Designing a minibinder against the bacterial molecular chaperone Tir

The surface this binder covers on Tir has two parts: a helical stretch mixing leucines and a tyrosine with charged side chains, and a neighbouring set of strands and loops. The 65-residue binder lays two helices across them. Every structure and binding outcome here is computed, and none is measured.

Target sequence: MKTGQDIEGYLIKMGVSYDELGADTWMIRDYEEHVENLVVTLNDPVVLFSVKLADIPDGCDRLRLYEELLRLNAAEMVHGAYGLEGNSIVATDTLQAENLDFNEFQASVDALNLSITTHYRRLAPFLSRGPKAKA

Starting binder: MRLTKRQVVRAYRLQSRFLRAPGRELVRIMREFGASPRARRAYRLWERVYARHTRAFKRLYRAAP

The two are predicted to dock like this:
């Protein structure tokens, strides 16, 4: 079983800047472009990662945006998912806390960040089109 | 120690939160603007994504003590 001390130990070993937001919750700040605030929560039996990818602007083609997000989920994310929280696009992933080690923790953070930075370019046209186009 | 059935259900709830929201949004769009062919197609895609997610957790549930 992992504790908050174990997870914080992993964050320290990674050498990232982070804040403790509360018991068993941490925020990695400015880790990568488009990954501004990566929240890590130890919530037995899982470690949950959550990153806000973007706020959805007024006037964007939400239907096409949501369809593209769902295509990414279906084709490119077997574990973890893109979803919505309020008016924000979020990327999430979970690990089982049992037997989680540093290498798995670091690899999961890096894989999530790579997915976000890669997929952001696919989403950007839908995020920047709303104010200009009325068709 | 292996995950129990109760722990599997908890993990399912934690991850499902974010996946339910796109479905709710698509229903809202169809109610407000009509169920266009594109909206219906996107909703069917959501149903497949969510069903796959649920099936994966059902397998874990059956195997858990």
């Amino acid at each position: 079983m992992k504790t908050g001390q174990d997870i914080e130990g992993y964050l320290i070993k990674m050498g990232v800047s982070y804040d403790e937001l509360g018991a068993d919750t941490w925020m990695i700040r400015d880790y990568e472009e488009h990954v501004e605030n990566l929240v890590v929560t130890l919530n037995d039996p899982v470690v949950l990662f959550s990153v806000k990818l973007a706020d959805i602007p007024d006037g964007c083609d939400r239907l096409r945006l949501y369809e593209e997000l769902l295509r990414l989920n279906a084709a490119e994310m077997v574990h973890g998912a893109y979803g919505l929280e309020g008016n924000s696009i979020v990327a999430t992933d979970t690990l089982q806390a049992e037997n989680l080690d540093f290498n798995e923790f670091q690899a999961s953070v890096d894989a999530l960040n790579l997915s976000i930075t890669t997929h952001y370019r696919r989403l950007a046209p839908f995020l920047s089109r709303g104010p200009k186009a009325k068709a | 120690m292996r995950l129990t059935k109760r722990q599997v259900v908890r993990a399912y709830r934690l991850q499902s939160r974010f996946l339910r929201a796109p479905g709710r949004e698509l229903v809202r769009i169809m109610r407000e603007f009509g169920a266009s062919p594109r909206a219906r197609r996107a909703y069917r895609l959501w149903e497949r994504v969510y069903a796959r997610h649920t099936r994966a957790f059902k397998r874990l549930y059956r195997a858990a003590p």

Each variant is built on, and compared with, the best design so far, called the parent sequence. Substitutions always refer to the binder.

Problem: Is this binder improved by R38→M?

Solution: It appears not; predicted binding worsens sharply. In the second helix, R38 lies against target L63 and R64 and forms a salt bridge with target E67. Methionine removes the charge, but the variant cannot be placed reliably, so the cause remains uncertain.

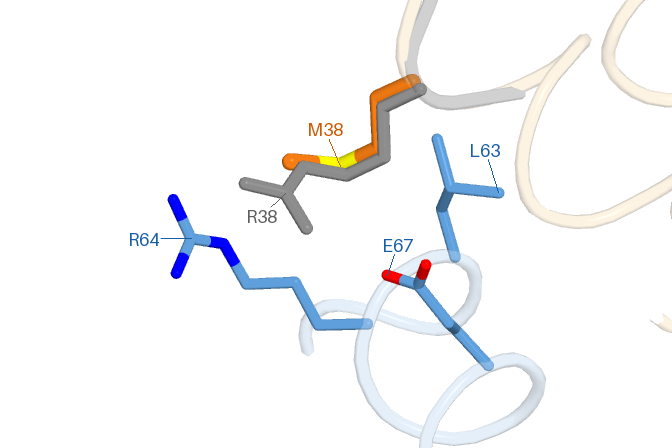
R38→M near target L63, R64 and E67, with the old side chain gray, the new one orange and target residues blue. Here and below, any dashes link polar atoms that lie close in one sampled model; a bond that most other predictions lack is treated as absent in the text.

Problem: What does M1→S/R10→L/L26→F do to the binder's affinity for the target?

Solution: It lowers predicted affinity greatly. In the parent sequence, the backbone of M1 hydrogen-bonds to target E98, R10 hydrogen-bonds to target N43 and D44, and L26 rests on target Y66. No dependable complex emerges, and no single substitution can be blamed.

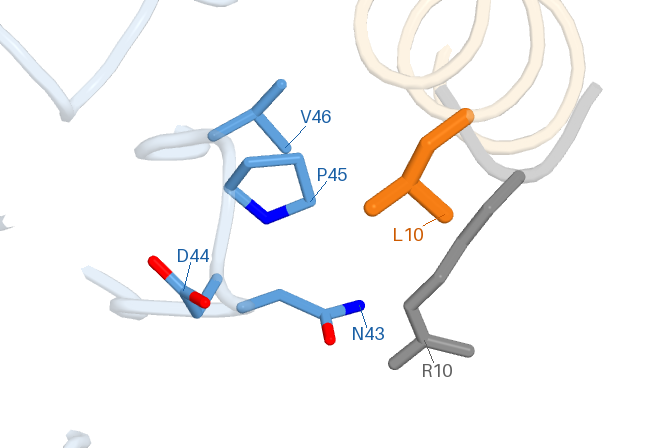
R10→L near target N43, D44, P45 and V46.

Problem: Does R62→P strengthen how the binder holds onto the target?

Solution: Yes, it strengthens modelled binding. Neither side chain makes lasting target contact from this loop position. Elsewhere, binder Q15 and Y61 gain contacts with target T94 and Q96, respectively, while binder L3 leaves Q96 and binder R10 loses its bond to target D44. Proline may help indirectly by stiffening the tail. This variant becomes the parent sequence.

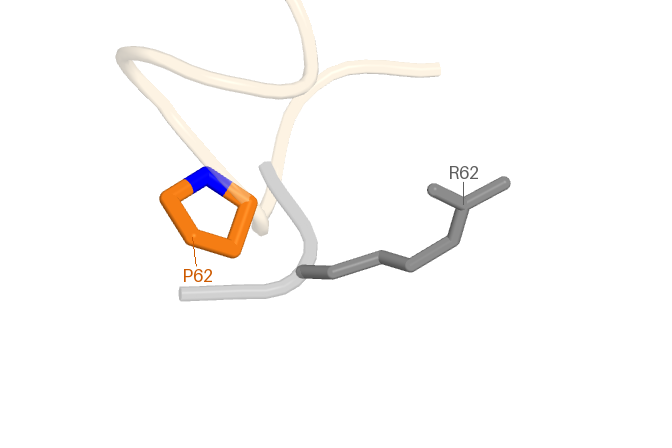
R62→P, with the old binder laid onto the new pose and no target residue close enough to draw.

Problem: Predict the outcome of P22→L/A56→R/L60→R on complex formation with the target.

Solution: Complex formation is predicted to be favoured. In the first helix, P22 touches only target L84, whereas leucine also reaches target Y66 and L70, plausibly filling a hydrophobic gap. In the second, R56 adds a hydrogen bond to the backbone of target V78, while R60 gives up the leucine's contacts with target Q96. The credit cannot be divided, and all three pass into the parent sequence.

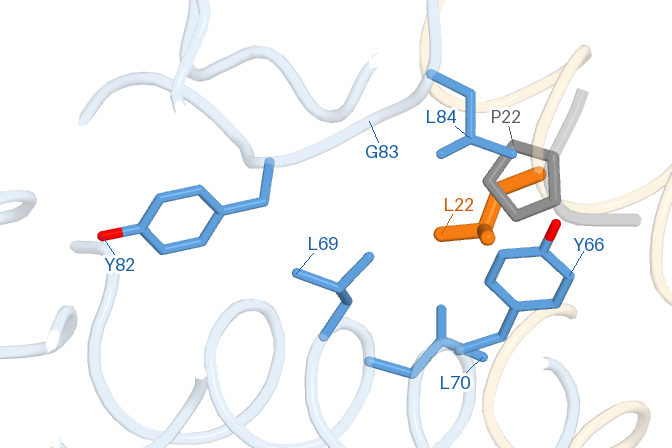
P22→L among target Y66, L70 and L84.

Problem: Is this binder improved by R10→M/L14→I/E25→D?

Solution: It appears not; predicted binding barely changes. Positions 10 and 14 trade target N43 for nonpolar contacts with target P45 and V46. The shorter D25 loses target L84 but keeps the salt bridge to target R62 and the hydrogen bond to target Y66. The parent sequence stays.

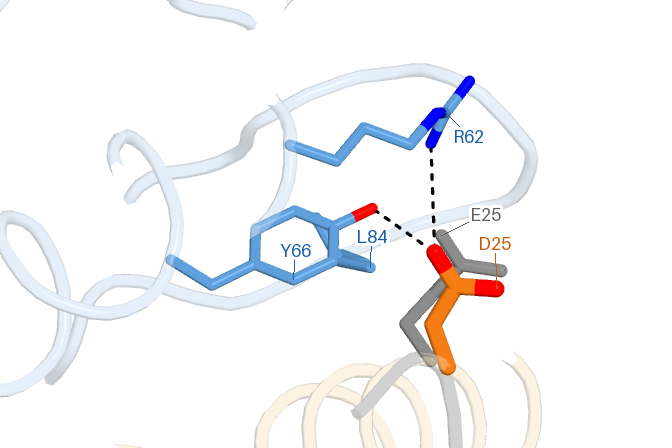
E25→D beside target R62, Y66 and L84.

Problem: What does L14→A/F18→M/A39→G do to affinity?

Solution: It lowers predicted affinity. A14 and G39 are left only grazing target N43 and L63. Position 18, facing the strands, keeps its backbone bond with target L84 but loses target L48 and E85, and binder R17 loses its salt bridge to E85. Thinner packing overall is a likely cause.

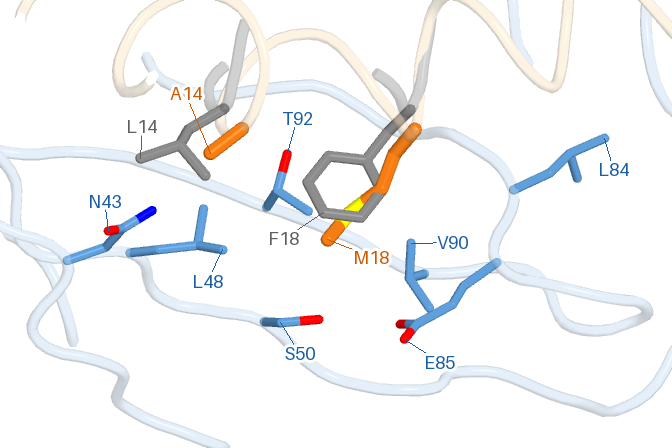
F18→M and L14→A near target N43, L48, L84, E85, V90 and T92.

Problem: Does E25→V strengthen the binder's hold?

Solution: No, modelled binding gets weaker. Valine still touches target Y66 and L84, but cannot hydrogen-bond to the tyrosine or pair with target R62. Aspartate does both in a variant that holds level, which suggests that the acidic group matters here.

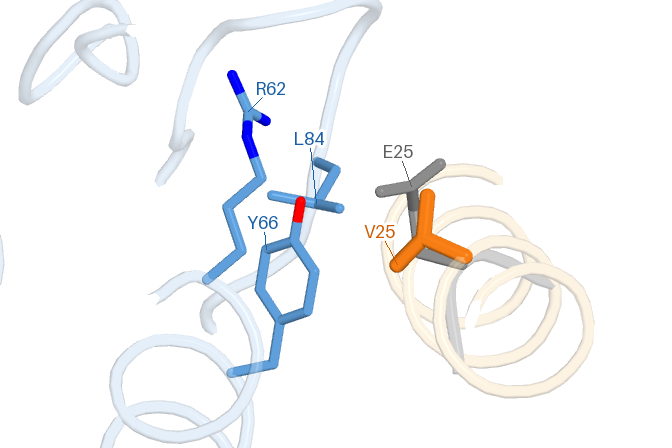
E25→V beside target R62, Y66 and L84.

Problem: Predict the outcome of L14→M/W46→N/R48→H on complex formation.

Solution: Complex formation is predicted to be strongly disfavoured. M14 adds target V46 and L48, position 48 stays clear of the target, and N46 still meets target L70, although binder V49 loses it. A small polar residue may cover that leucine poorly compared with tryptophan, but this substitution is not tested alone.

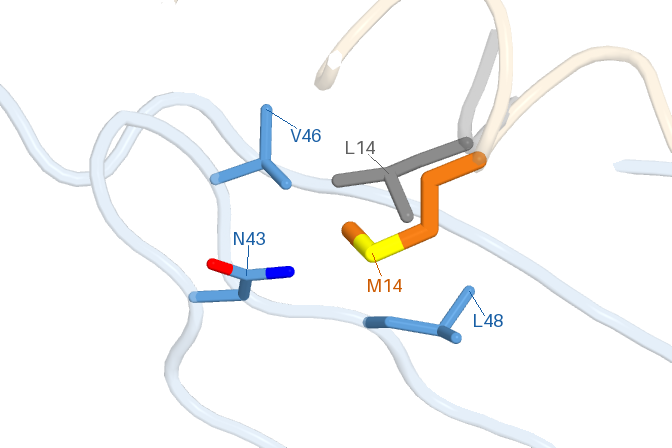
L14→M near target N43, V46 and L48.

Problem: Is this binder improved by R48→W?

Solution: It appears not; the prediction is essentially unchanged. The second-helix arginine has no persistent partner, and tryptophan reaches target A74. Touching one small side chain probably buries too little to matter, and the substitution is dropped.

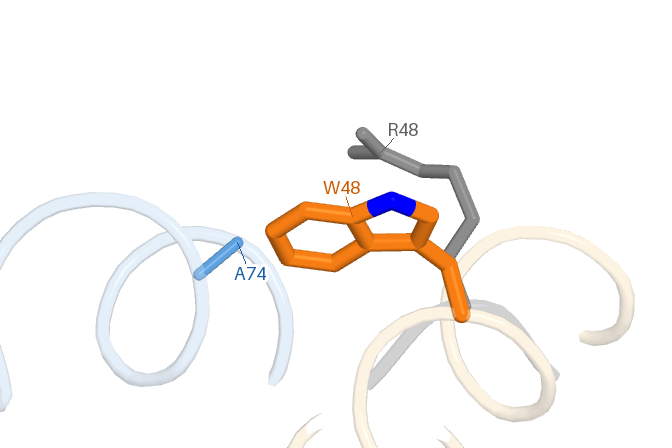
R48→W beside target A74.

Problem: What does R38→W do to affinity?

Solution: Nothing meaningful; predicted affinity holds steady. Tryptophan keeps the contacts with target L63 and R64 and replaces the salt bridge to target E67 with a hydrogen bond. Relief from repulsion by target R64 and R71 may offset the lost attraction.

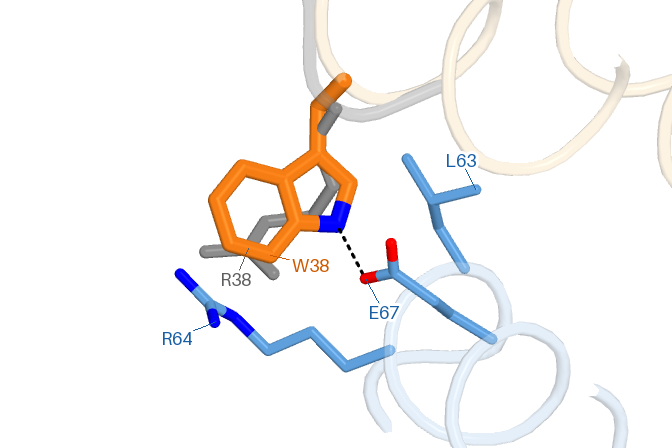
R38→W near target L63, R64 and E67.

Problem: Does L45→F strengthen the binder's hold?

Solution: No, modelled binding stays roughly where it was. Like leucine, the ring lies against target L70 and R71, and it adds target A74. Binder A39 loses target L63 and binder R41 loses its salt bridge to target E67, so gains and losses may cancel.

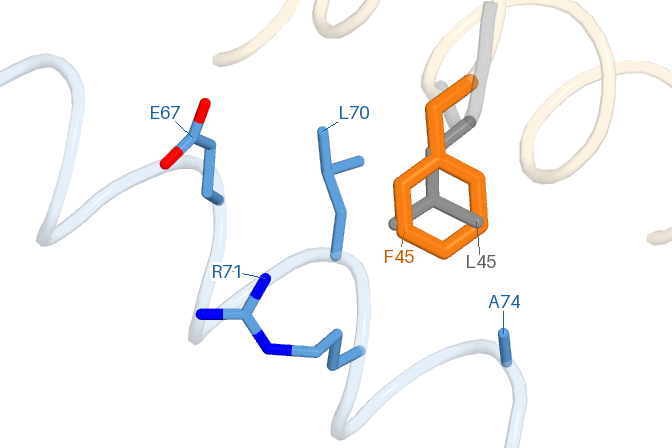
L45→F near target E67, L70, R71 and A74.

Problem: Predict the outcome of M1→F on complex formation.

Solution: It is predicted to leave complex formation unaffected. The terminal residue loses its backbone bond to target E98, and the ring merely brushes that region. New polar contacts elsewhere, including binder R60 with target D93, bring no net gain.

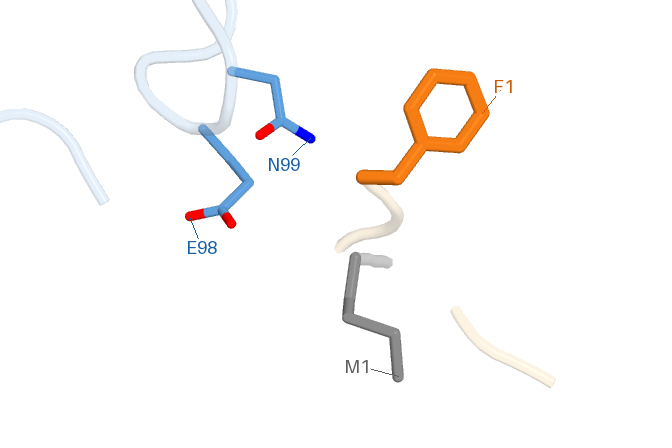
M1→F near target E98 and N99.

Problem: Is the current parent sequence improved by R38→M?

Solution: It appears not; predicted binding stays level. Methionine keeps target L63 and R64 while giving up the salt bridge to target E67. The same substitution is very damaging in the starting design, so perhaps the improved interface can now spare that interaction.

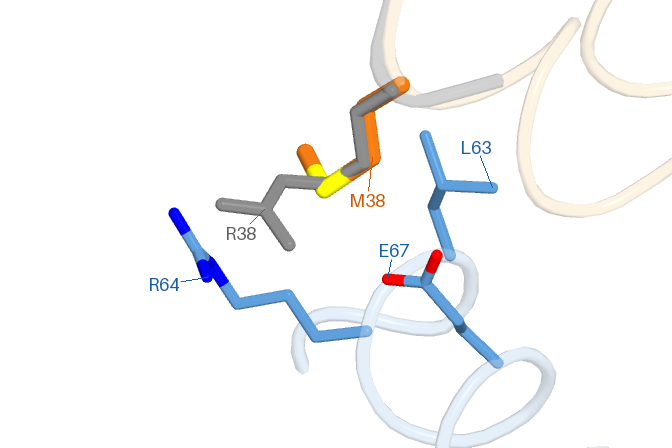
R38→M in the current parent sequence, near target L63, R64 and E67.

Problem: What does R17→K/A39→S/R52→A do to affinity?

Solution: Nothing meaningful; predicted affinity holds. K17 loses the salt bridge to target E85, A52 loses hydrogen bonds to the backbone of target N73 and A74, and S39 still touches target L63. Binder R56 also releases target V78 as binder R60 bonds to target H79. The lost links may be worth little because water competes for them.

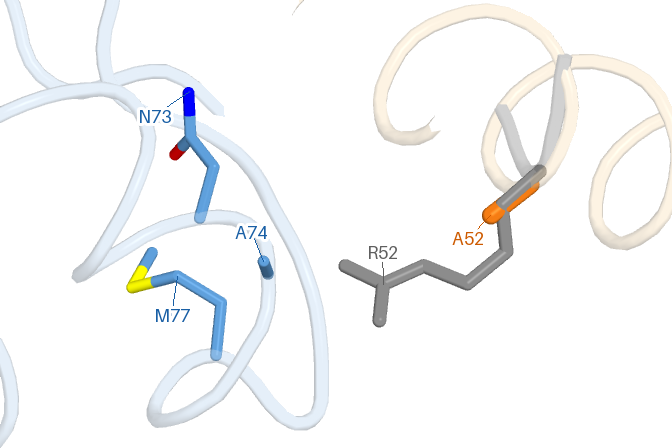
R52→A near target N73, A74 and M77.

Problem: Does A11→S/Q15→V/F18→W strengthen the binder's hold?

Solution: No, modelled binding gets weaker. In the first helix, position 11 remains marginal, V15 loses the hydrogen bond and packing with target T94, and W18 loses target L48 while reaching target S50 and L84. Either the missing polar contact or a poorer ring fit could be responsible.

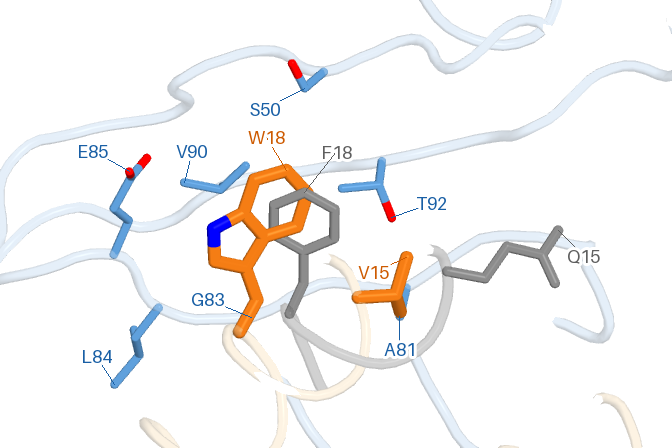
F18→W and Q15→V near target S50, A81, L84, V90 and T92.

Problem: Predict the outcome of A21→R on complex formation.

Solution: It is predicted to leave complex formation much as before. Arginine keeps alanine's contact with target L84 and hydrogen-bonds to the backbone of target G86. Immobilising a long side chain may cost what the bond earns.

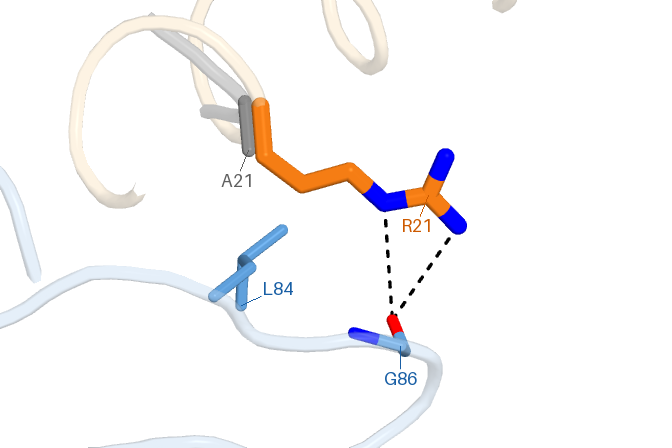
A21→R beside target L84 and G86.

Problem: Is this binder improved by M1→N/A21→Q/L45→V?

Solution: It appears not; the prediction hardly moves. Q21 adds target E85 and the backbone of target G86, while N1 loses the bond to target E98 and V45 only skims target L70. Binder R41 again loses its salt bridge to target E67, apparently at little net cost.

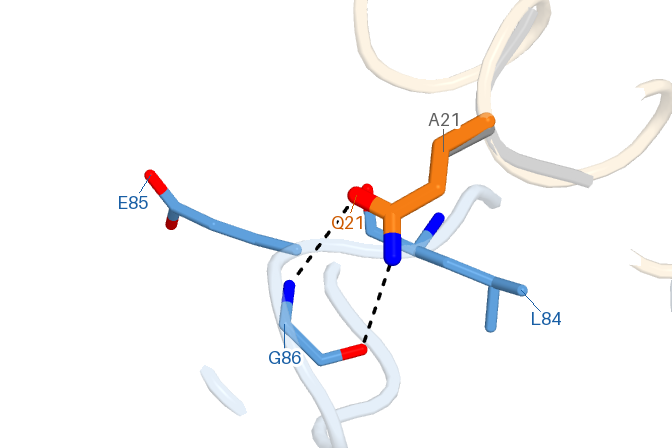
A21→Q near target L84, E85 and G86.

Problem: What does L26→F do to affinity?

Solution: It lowers predicted affinity. The first-helix leucine touches target Y66, and phenylalanine adds target L63 and L70. Binder R41 loses target E67, but that also happens in neutral variants. The contacts do not explain the decline, though the ring may crowd the site.

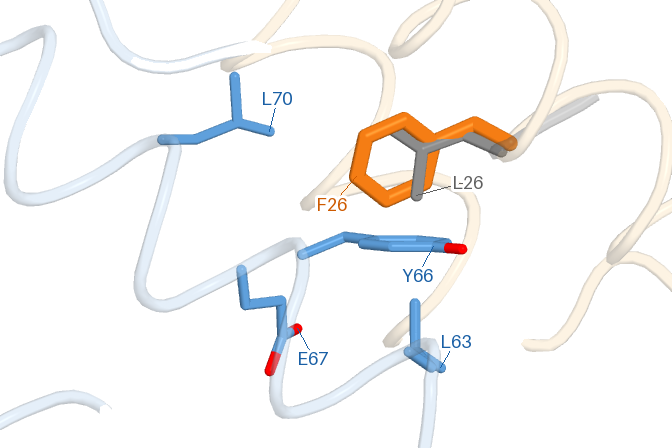
L26→F among target L63, Y66, E67 and L70.

The best design carries P22→L/A56→R/L60→R/R62→P. It is predicted to bind far better than the starting binder, with a confidently modelled interface.

Final binder: MRLTKRQVVRAYRLQSRFLRALGRELVRIMREFGASPRARRAYRLWERVYARHTRRFKRRYPAAP

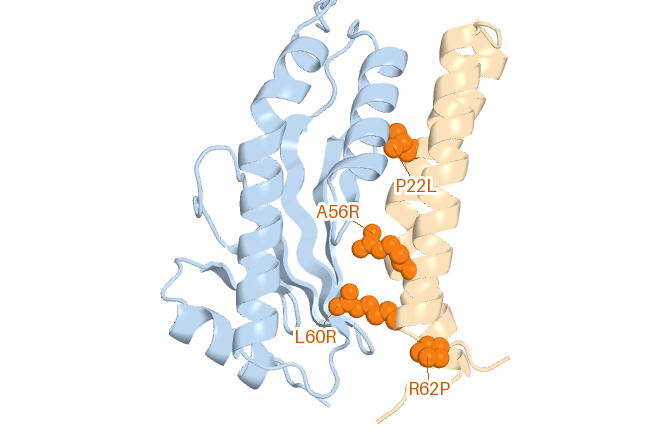
The final complex, with the target pale blue, the binder pale orange and side chains that differ from the start as orange spheres.

The predictions favour a binder that covers the hydrophobic patch of target L63, Y66, L70 and L84, using leucines at 22 and 26 and tryptophan at 46, with an acid at 25 to meet target R62 and Y66. On the strands, they favour keeping F18 against target L48, V90 and T92, and Q15 bonded to target T94. Proline at 62 helps without a steady contact of its own. The support for binder positions 15, 18, 22 and 46, and for arginine at 56, comes only from combined substitutions.

Binder positions 1, 21, 45 and 48, and 38 in the improved design, tolerate some change without predicted benefit. The predictions argue against removing the acid at 25, putting a ring at 26 or trimming several packing residues together, and they give no reason to add contacts for their own sake.